# Side-chain replacements in a minibinder against an AbiEii/AbiGii toxin family protein

The target was a bacterial nucleotidyl transferase of the AbiEii/AbiGii toxin family.

Target sequence: MILNPIRKVLSLIARHQVRALLMGGQACILYGAAEFSRDIDFAILASDENLLQLKACLDELEAEVIAVPPFSLEYLERGHAVHFRCATPDAAGLRVDVMTKLRGVDDFEKLWQRRHTVVSDGGTEFYLMSLPDLVKAKKTQRDKDWPMIRRLVEADYFAGQDRSTKEQVEFWLRELRTPELLTEIASAHPEIANTTESARPLLKHALNADVEALENALLSEEKEEREADKTYWQPLKAELEQLRRDRLKK

Starting binder sequence: NKEVKKKFKEIIKEGKKLLKEVKKFYEALKKGVKDPEKTFKDLKEKAKDLFEQLNQFNEGEDPELYDEVFKLLLEIFEWLQEIQYIIRLQKRQ

This is the structural model for those sequences.
Amino acid sequence: MILNPIRKVLSLIARHQVRALLMGGQACILYGAAEFSRDIDFAILASDENLLQLKACLDELEAEVIAVPPFSLEYLERGHAVHFRCATPDAAGLRVDVMTKLRGVDDFEKLWQRRHTVVSDGGTEFYLMSLPDLVKAKKTQRDKDWPMIRRLVEADYFAGQDRSTKEQVEFWLRELRTPELLTEIASAHPEIANTTESARPLLKHALNADVEALENALLSEEKEEREADKTYWQPLKAELEQLRRDRLKK
Amino acid sequence: NKEVKKKFKEIIKEGKKLLKEVKKFYEALKKGVKDPEKTFKDLKEKAKDLFEQLNQFNEGEDPELYDEVFKLLLEIFEWLQEIQYIIRLQKRQ
Repeated sequence: MILNPIRKVLSLIARHQVRALLMGGQACILYGAAEFSRDIDFAILASDENLLQLKACLDELEAEVIAVPPFSLEYLERGHAVHFRCATPDAAGLRVDVMTKLRGVDDFEKLWQRRHTVVSDGGTEFYLMSLPDLVKAKKTQRDKDWPMIRRLVEADYFAGQDRSTKEQVEFWLRELRTPELLTEIASAHPEIANTTESARPLLKHALNADVEALENALLSEEKEEREADKTYWQPLKAELEQLRRDRLKK
Repeated sequence: NKEVKKKFKEIIKEGKKLLKEVKKFYEALKKGVKDPEKTFKDLKEKAKDLFEQLNQFNEGEDPELYDEVFKLLLEIFEWLQEIQYIIRLQKRQ
């Protein structure tokens, strides 16, 4: 379920023709992994033209940047997210977050080529990050993101298991984090699981129905991704701390 | 605003009651229940009604109470997601 202020943002993004991909919690709702979410998150094209179009959209929301970093091409291209808070009466307090780079995810043009088109009740089109790209983007250091990855892939599995393609089976073998479902899909498609094992070594344990080894390997995968994400963000966080100190001097 | 605060407090009261019902159902589901899908559907409809009541307001009208309502409903729906997963697994067995 999508809150009314968020529906307004999606409508404005479409009207201003902003190149933006819905991601984060709202995208998880649309894939059936969550029921509602508070903020709205976009991956955006980092170009002067797209930033002008987005600025026009944000001005209608009376949105202001929350502290640091400033809204600029430079900070987006360095890998920062920019955070806004809306002030119009019909969206007051809503957080809007934008970024152009995500750790472990392709450049925006490739994400855009893989976009999922959503048609709202009013016939307005907006664009959703593909499920495989969204799953990659969710592999963060945050505790809350890992249950969400599990739910995203589970929802796709339950929706598609009766009429699956080879590509869907490969996706589930690569991304399922539910031991029971991994053993099930590996048993149903052992040849695909064997060829996928090079990309995901834990599939050996799924093929052998070794649940304890599978659970331990899933935890190890998560630990590695959390550490990589922490390392990725550490220099960016240091830069934000310096920017905060510089604002306080004024 | 007194009317906004009154409404949020009503949602919090009903939400806390619903959270207790959802947790009780989760525990009963682990022991086995007859026709769990009907009870799940009824609980989810109650949670959706509370969401629609929250959706009449914006965060800026009362940020503290809005945050409390939001966190409460988020917890309720997270429990319902785990319940749905268990029901789906049981149905497949």

All structures here were predicted, and every outcome was computed from them rather than measured.

## 1. N1G/N58D/Q81A

In the starting binder, N1 had no stable target contact, and Q81 in helix 3 grazed target G32 to E35 and R151. Loop residue N58 lay against target D90 and hydrogen-bonded to the backbone of target P89.

The candidate ranked lower. D58 stayed against target D90, and binder A81 and E78 engaged target R151, but binder G60 lost its backbone hydrogen bond to target A92. Placing two carboxylates together may have disturbed the loop, although N58D was not tested alone.

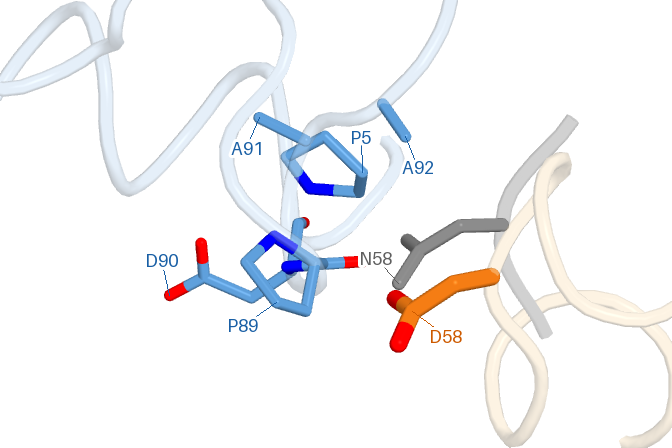
N58D near target P89, D90 and A92, with the old side chain gray, the new one orange and target residues blue. Throughout, dashed lines are the polar contacts of just the one model drawn; a bond that most other predictions lack is treated as absent in the text.

## 2. N55P/F70R/L73K

Binder N55 in helix 2 touched target L3 and hydrogen-bonded with target N4. In helix 3, F70 covered target F36, S37 and R38, while L73 also met target F36.

The set was computed to be strongly unfavorable, and the binder could not be placed reliably on the target. Any of the replacements could have contributed: proline disrupts helices, and the other two put positive charge where hydrophobic groups had met an aromatic ring.

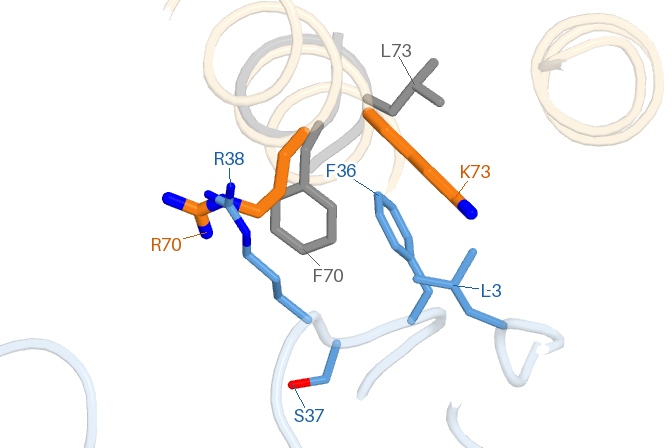
F70R and L73K overlaid on the baseline pose, beside target L3, F36, S37 and R38.

## 3. F70K/E82D/R92M

All three positions lay in binder helix 3. F70 contacted target F36 to R38, E82 formed salt bridges with target R150 and R151, and R92 reached target F158, Q161 and E184.

By the score, this candidate was far inferior. D82 kept its salt bridges, and M92 rested on target F158 and L181 without arginine's polar bonds. K70 still met target F36 and R38, but binder K71 also approached that arginine, and binder E59 lost its salt bridge to it. Crowded positive charge was one plausible cause.

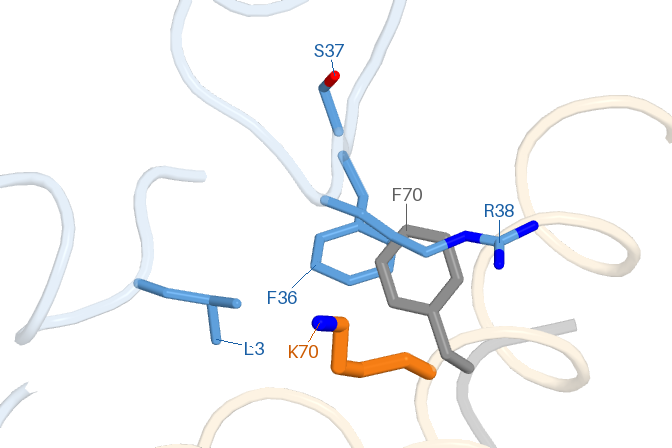
F70K beside target L3, F36, S37 and R38.

## 4. K44P/K48R/G60F

In binder helix 2, K44 paired with target E35 and K48 touched target M1. Loop residue G60 shared a backbone hydrogen bond with target A92.

The combination ranked far lower. R48 retained target M1, but P44 lost the salt bridge, and F60 leaned on target A92 and G93 without the hydrogen bond. A proline within the helix or the loss of a flexible glycine could have strained the backbone.

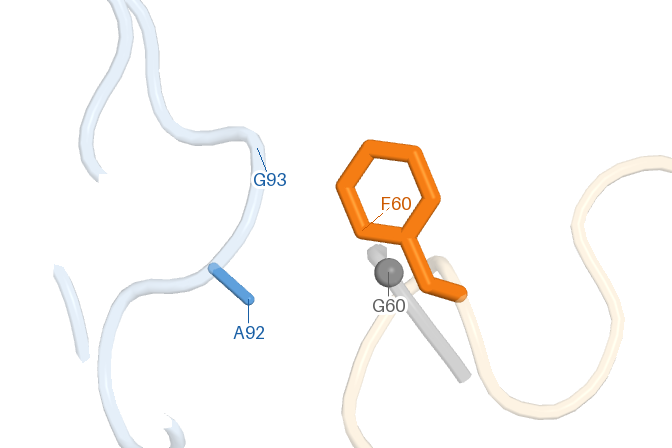
G60F next to target A92 and G93.

## 5. K46R

Binder K46, in helix 2, had no persistent contact with the target.

The ranking was essentially unchanged, and the starting design remained the baseline. R46 found no partner either, so preserving a charge away from the interface probably mattered little.

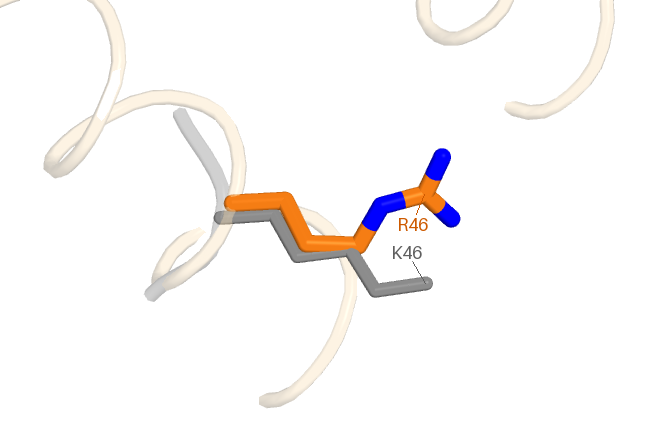
K46R, with no target residue near enough to draw.

## 6. E59K/E82Q/R88Q

Binder E59 formed a salt bridge from the loop to target R38 and touched target G93. In helix 3, E82 paired with target R150 and R151, and R88 lay against target F158.

These replacements were computed to be highly unfavorable, and the prediction gave no dependable binding arrangement. Reversing one negative charge and neutralizing another probably spoiled the match to the target's arginines, though the individual effects could not be separated.

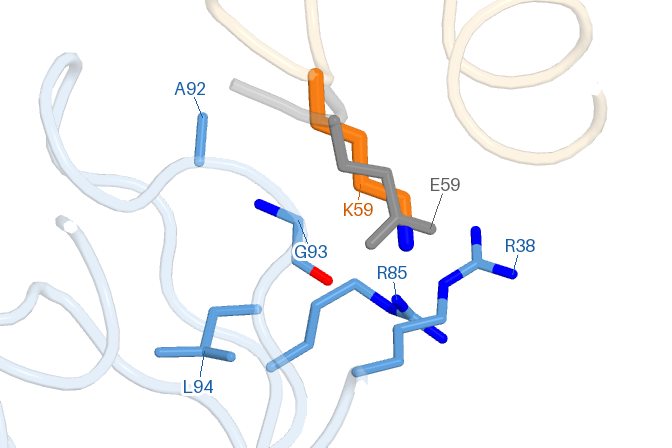
E59K superimposed on the baseline pose, near target R38, A92 and G93.

## 7. Y85H

Binder Y85, in helix 3, rested against target E154, F158 and T178.

Histidine ranked higher, and the candidate became the baseline. H85 contacted target R150 and hydrogen-bonded to target E154. Binder E78 gained a salt bridge to target R151, binder Q81 settled against the same arginine, and binder L89 reached target T178. The smaller polar ring may have let this stretch of helix fit more closely.

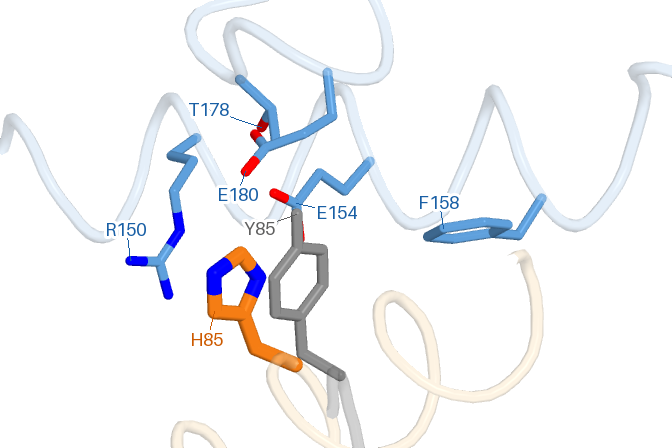
Y85H among target R150, E154, F158, T178 and E180.

## 8. F51W/F77V/H85N

Binder F51 in helix 2 touched target M1, L3 and F36. In helix 3, F77 touched target M1, E35 and F36, while H85 engaged target R150 and E154.

The result was much inferior by the score. W51 kept only target F36, V77 lost target M1, and N85 scarcely reached the histidine's partners. Binder K48 also lost target M1. Poorer hydrophobic fit around the target's N-terminus and the missing hydrogen bond were both likely costs.

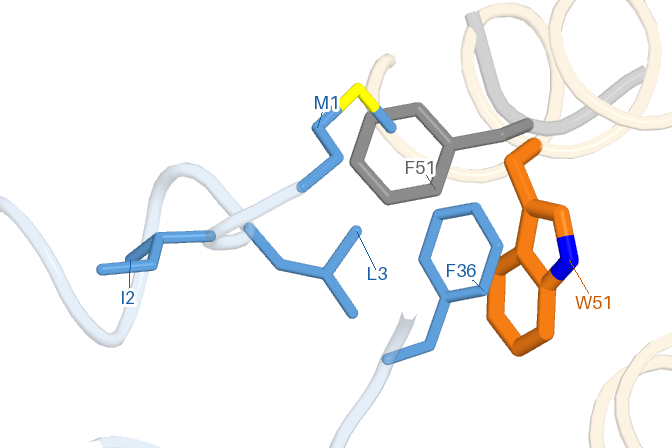
F51W beside target M1, I2, L3 and F36.

## 9. E78K

In the baseline, binder E78 in helix 3 formed a salt bridge with target R151.

This single replacement ranked far lower. K78 made no lasting target contact, presumably because the arginine now repelled it. A position outside the starting interface had thus proved sensitive to charge.

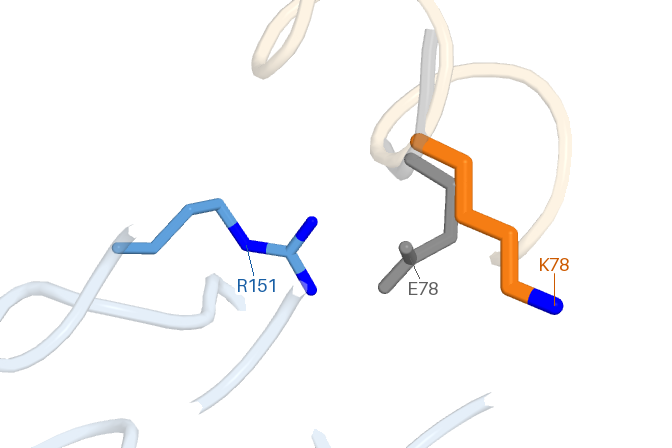
E78K near target R151.

## 10. K48R/E59P/E78D

Binder K48 touched target M1, binder E59 met target R38 and G93, and binder E78 paired with target R151.

The candidate ranked about level with the baseline and was not carried forward. R48 added a salt bridge to target E35, and D78 kept the one to target R151. P59 gave up its charge pairing but nestled against target P5, D90, A91 and A92, while binder Q81 lost a hydrogen bond to target E35. Gains and losses may have cancelled.

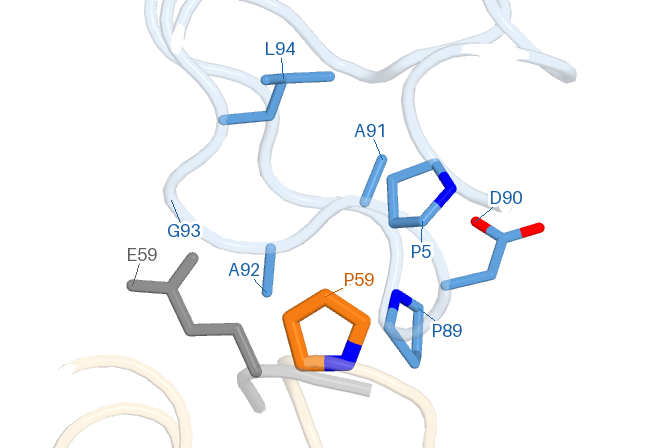
E59P with target P5 and the loop from P89 to L94.

## 11. F77Y/H85N/R92S

Along binder helix 3, F77 contacted target M1, E35 and F36, and H85 met target R150 and E154. R92 touched target F158 and L181 and made polar bonds to target Q161 and E184.

The computed effect was strongly unfavorable. Y77 kept the same partners, whereas N85 and S92 only brushed the target. The shorter side chains probably lacked the reach needed, although a cost from the tyrosine hydroxyl could not be excluded.

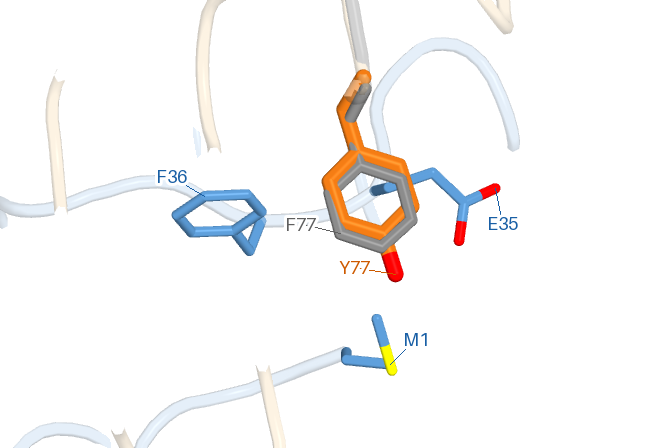
F77Y against target M1, E35 and F36.

## 12. D67H/F70I/E78D

In binder helix 3, D67 formed a salt bridge with target R38, F70 covered target F36 to R38, and E78 paired with target R151.

This candidate was superior by the score, and all three replacements entered the baseline. H67 had no stable contact, I70 met target F36 and R38, and D78 preserved its salt bridge. Binder E59, L74 and Q81 gained contacts with target A92, F36 and A34, respectively. Closer packing around the compact isoleucine may have outweighed the lost pairing with target R38, but no replacement could be credited alone.

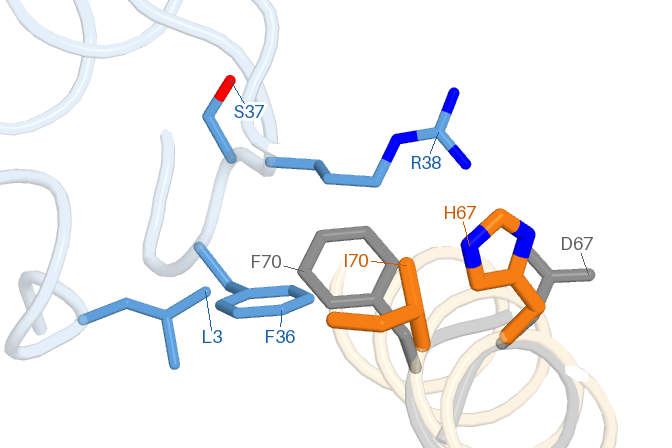
F70I and D67H near target L3, F36, S37 and R38.

## 13. E59P

Binder E59 now lay against target A92 and G93, without its earlier salt bridge.

Proline was computed to be roughly neutral, so the baseline stood. P59 contacted target P5 and D90 to A92, while binder G60 and H67 hydrogen-bonded to the backbones of target P89 and A92, respectively. These added contacts did not explain the unchanged ranking.

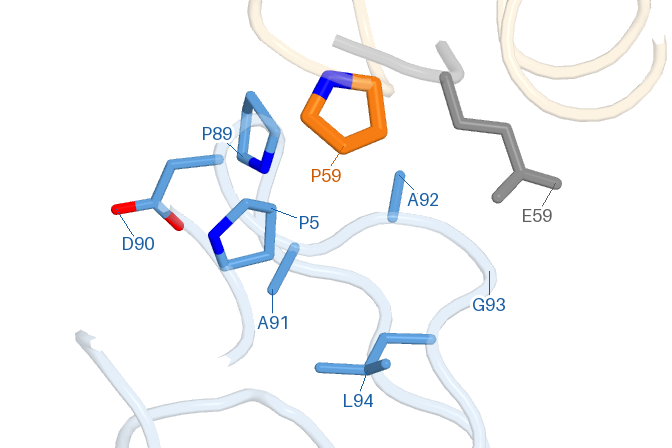
E59P beside target P5, D90, A91, A92 and G93.

## 14. N58E

In this baseline, binder loop residue N58 only skimmed target P89 and D90.

The score hardly moved, and the replacement was not kept. The longer E58 made fuller contact with both target residues, a gain perhaps offset by repulsion from the aspartate.

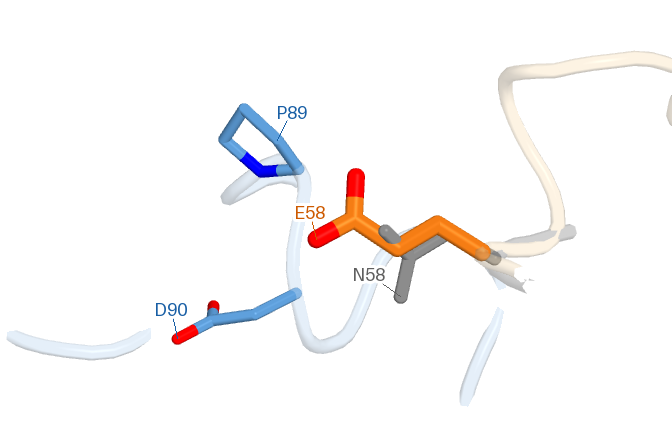
N58E next to target P89 and D90.

## 15. N55Q/F77M/E82A

Binder N55 touched target L3 and hydrogen-bonded with target N4. Binder F77 met target M1, E35 and F36, and binder E82 paired with target R150 and R151.

The candidate ranked lower. Q55 and M77 retained their partners, although the hydrogen bond from the binder backbone to target N4 disappeared. A82 had no salt bridges, and binder L89 lost target T178 and E180. The missing negative charge was a likely contributor, but was not isolated.

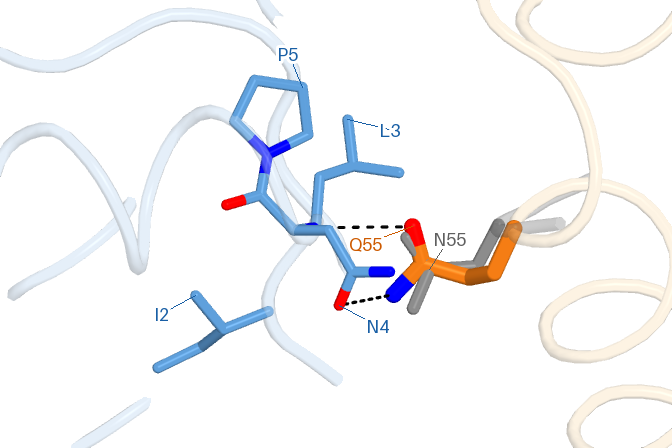
N55Q beside target I2, L3, N4 and P5.

## The resulting design and what the predictions favored

Candidate 12 was the best overall. It carried D67H/F70I/E78D/Y85H and ranked far higher than the starting design.

Final binder sequence: NKEVKKKFKEIIKEGKKLLKEVKKFYEALKKGVKDPEKTFKDLKEKAKDLFEQLNQFNEGEDPELYHEVIKLLLEIFDWLQEIQHIIRLQKRQ

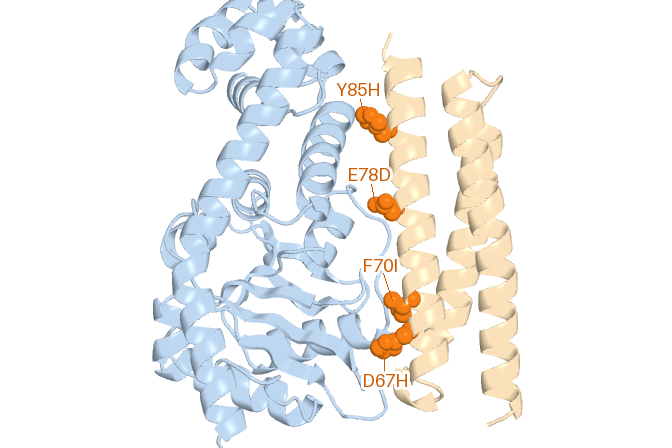
The final complex, with the target pale blue, the binder pale orange and side chains that differ from the start as orange spheres.

The predictions favored a hydrophobic surface against target M1, L3 and F36, supplied by binder F51, I70, L73, L74 and F77. Around it, binder N55 hydrogen-bonded with target N4, and binder K44 paired with target E35.

Along helix 3, they favored acidic side chains at binder positions 78 and 82, facing the target's R150 and R151 patch, and histidine over tyrosine at 85, beside target E154. Binder R88, L89 and R92 extended the interface to target F158, L181 and E184. The evidence was most direct at positions 78 and 85, where single replacements were tested.

The clearest thing to avoid was positive charge at binder position 78. Combined replacements also argued, less directly, against positive charge at binder positions 59, 70 and 73, proline in helix 2, bulk at 60, a neutral residue at 82, and short polar side chains at 85 and 92.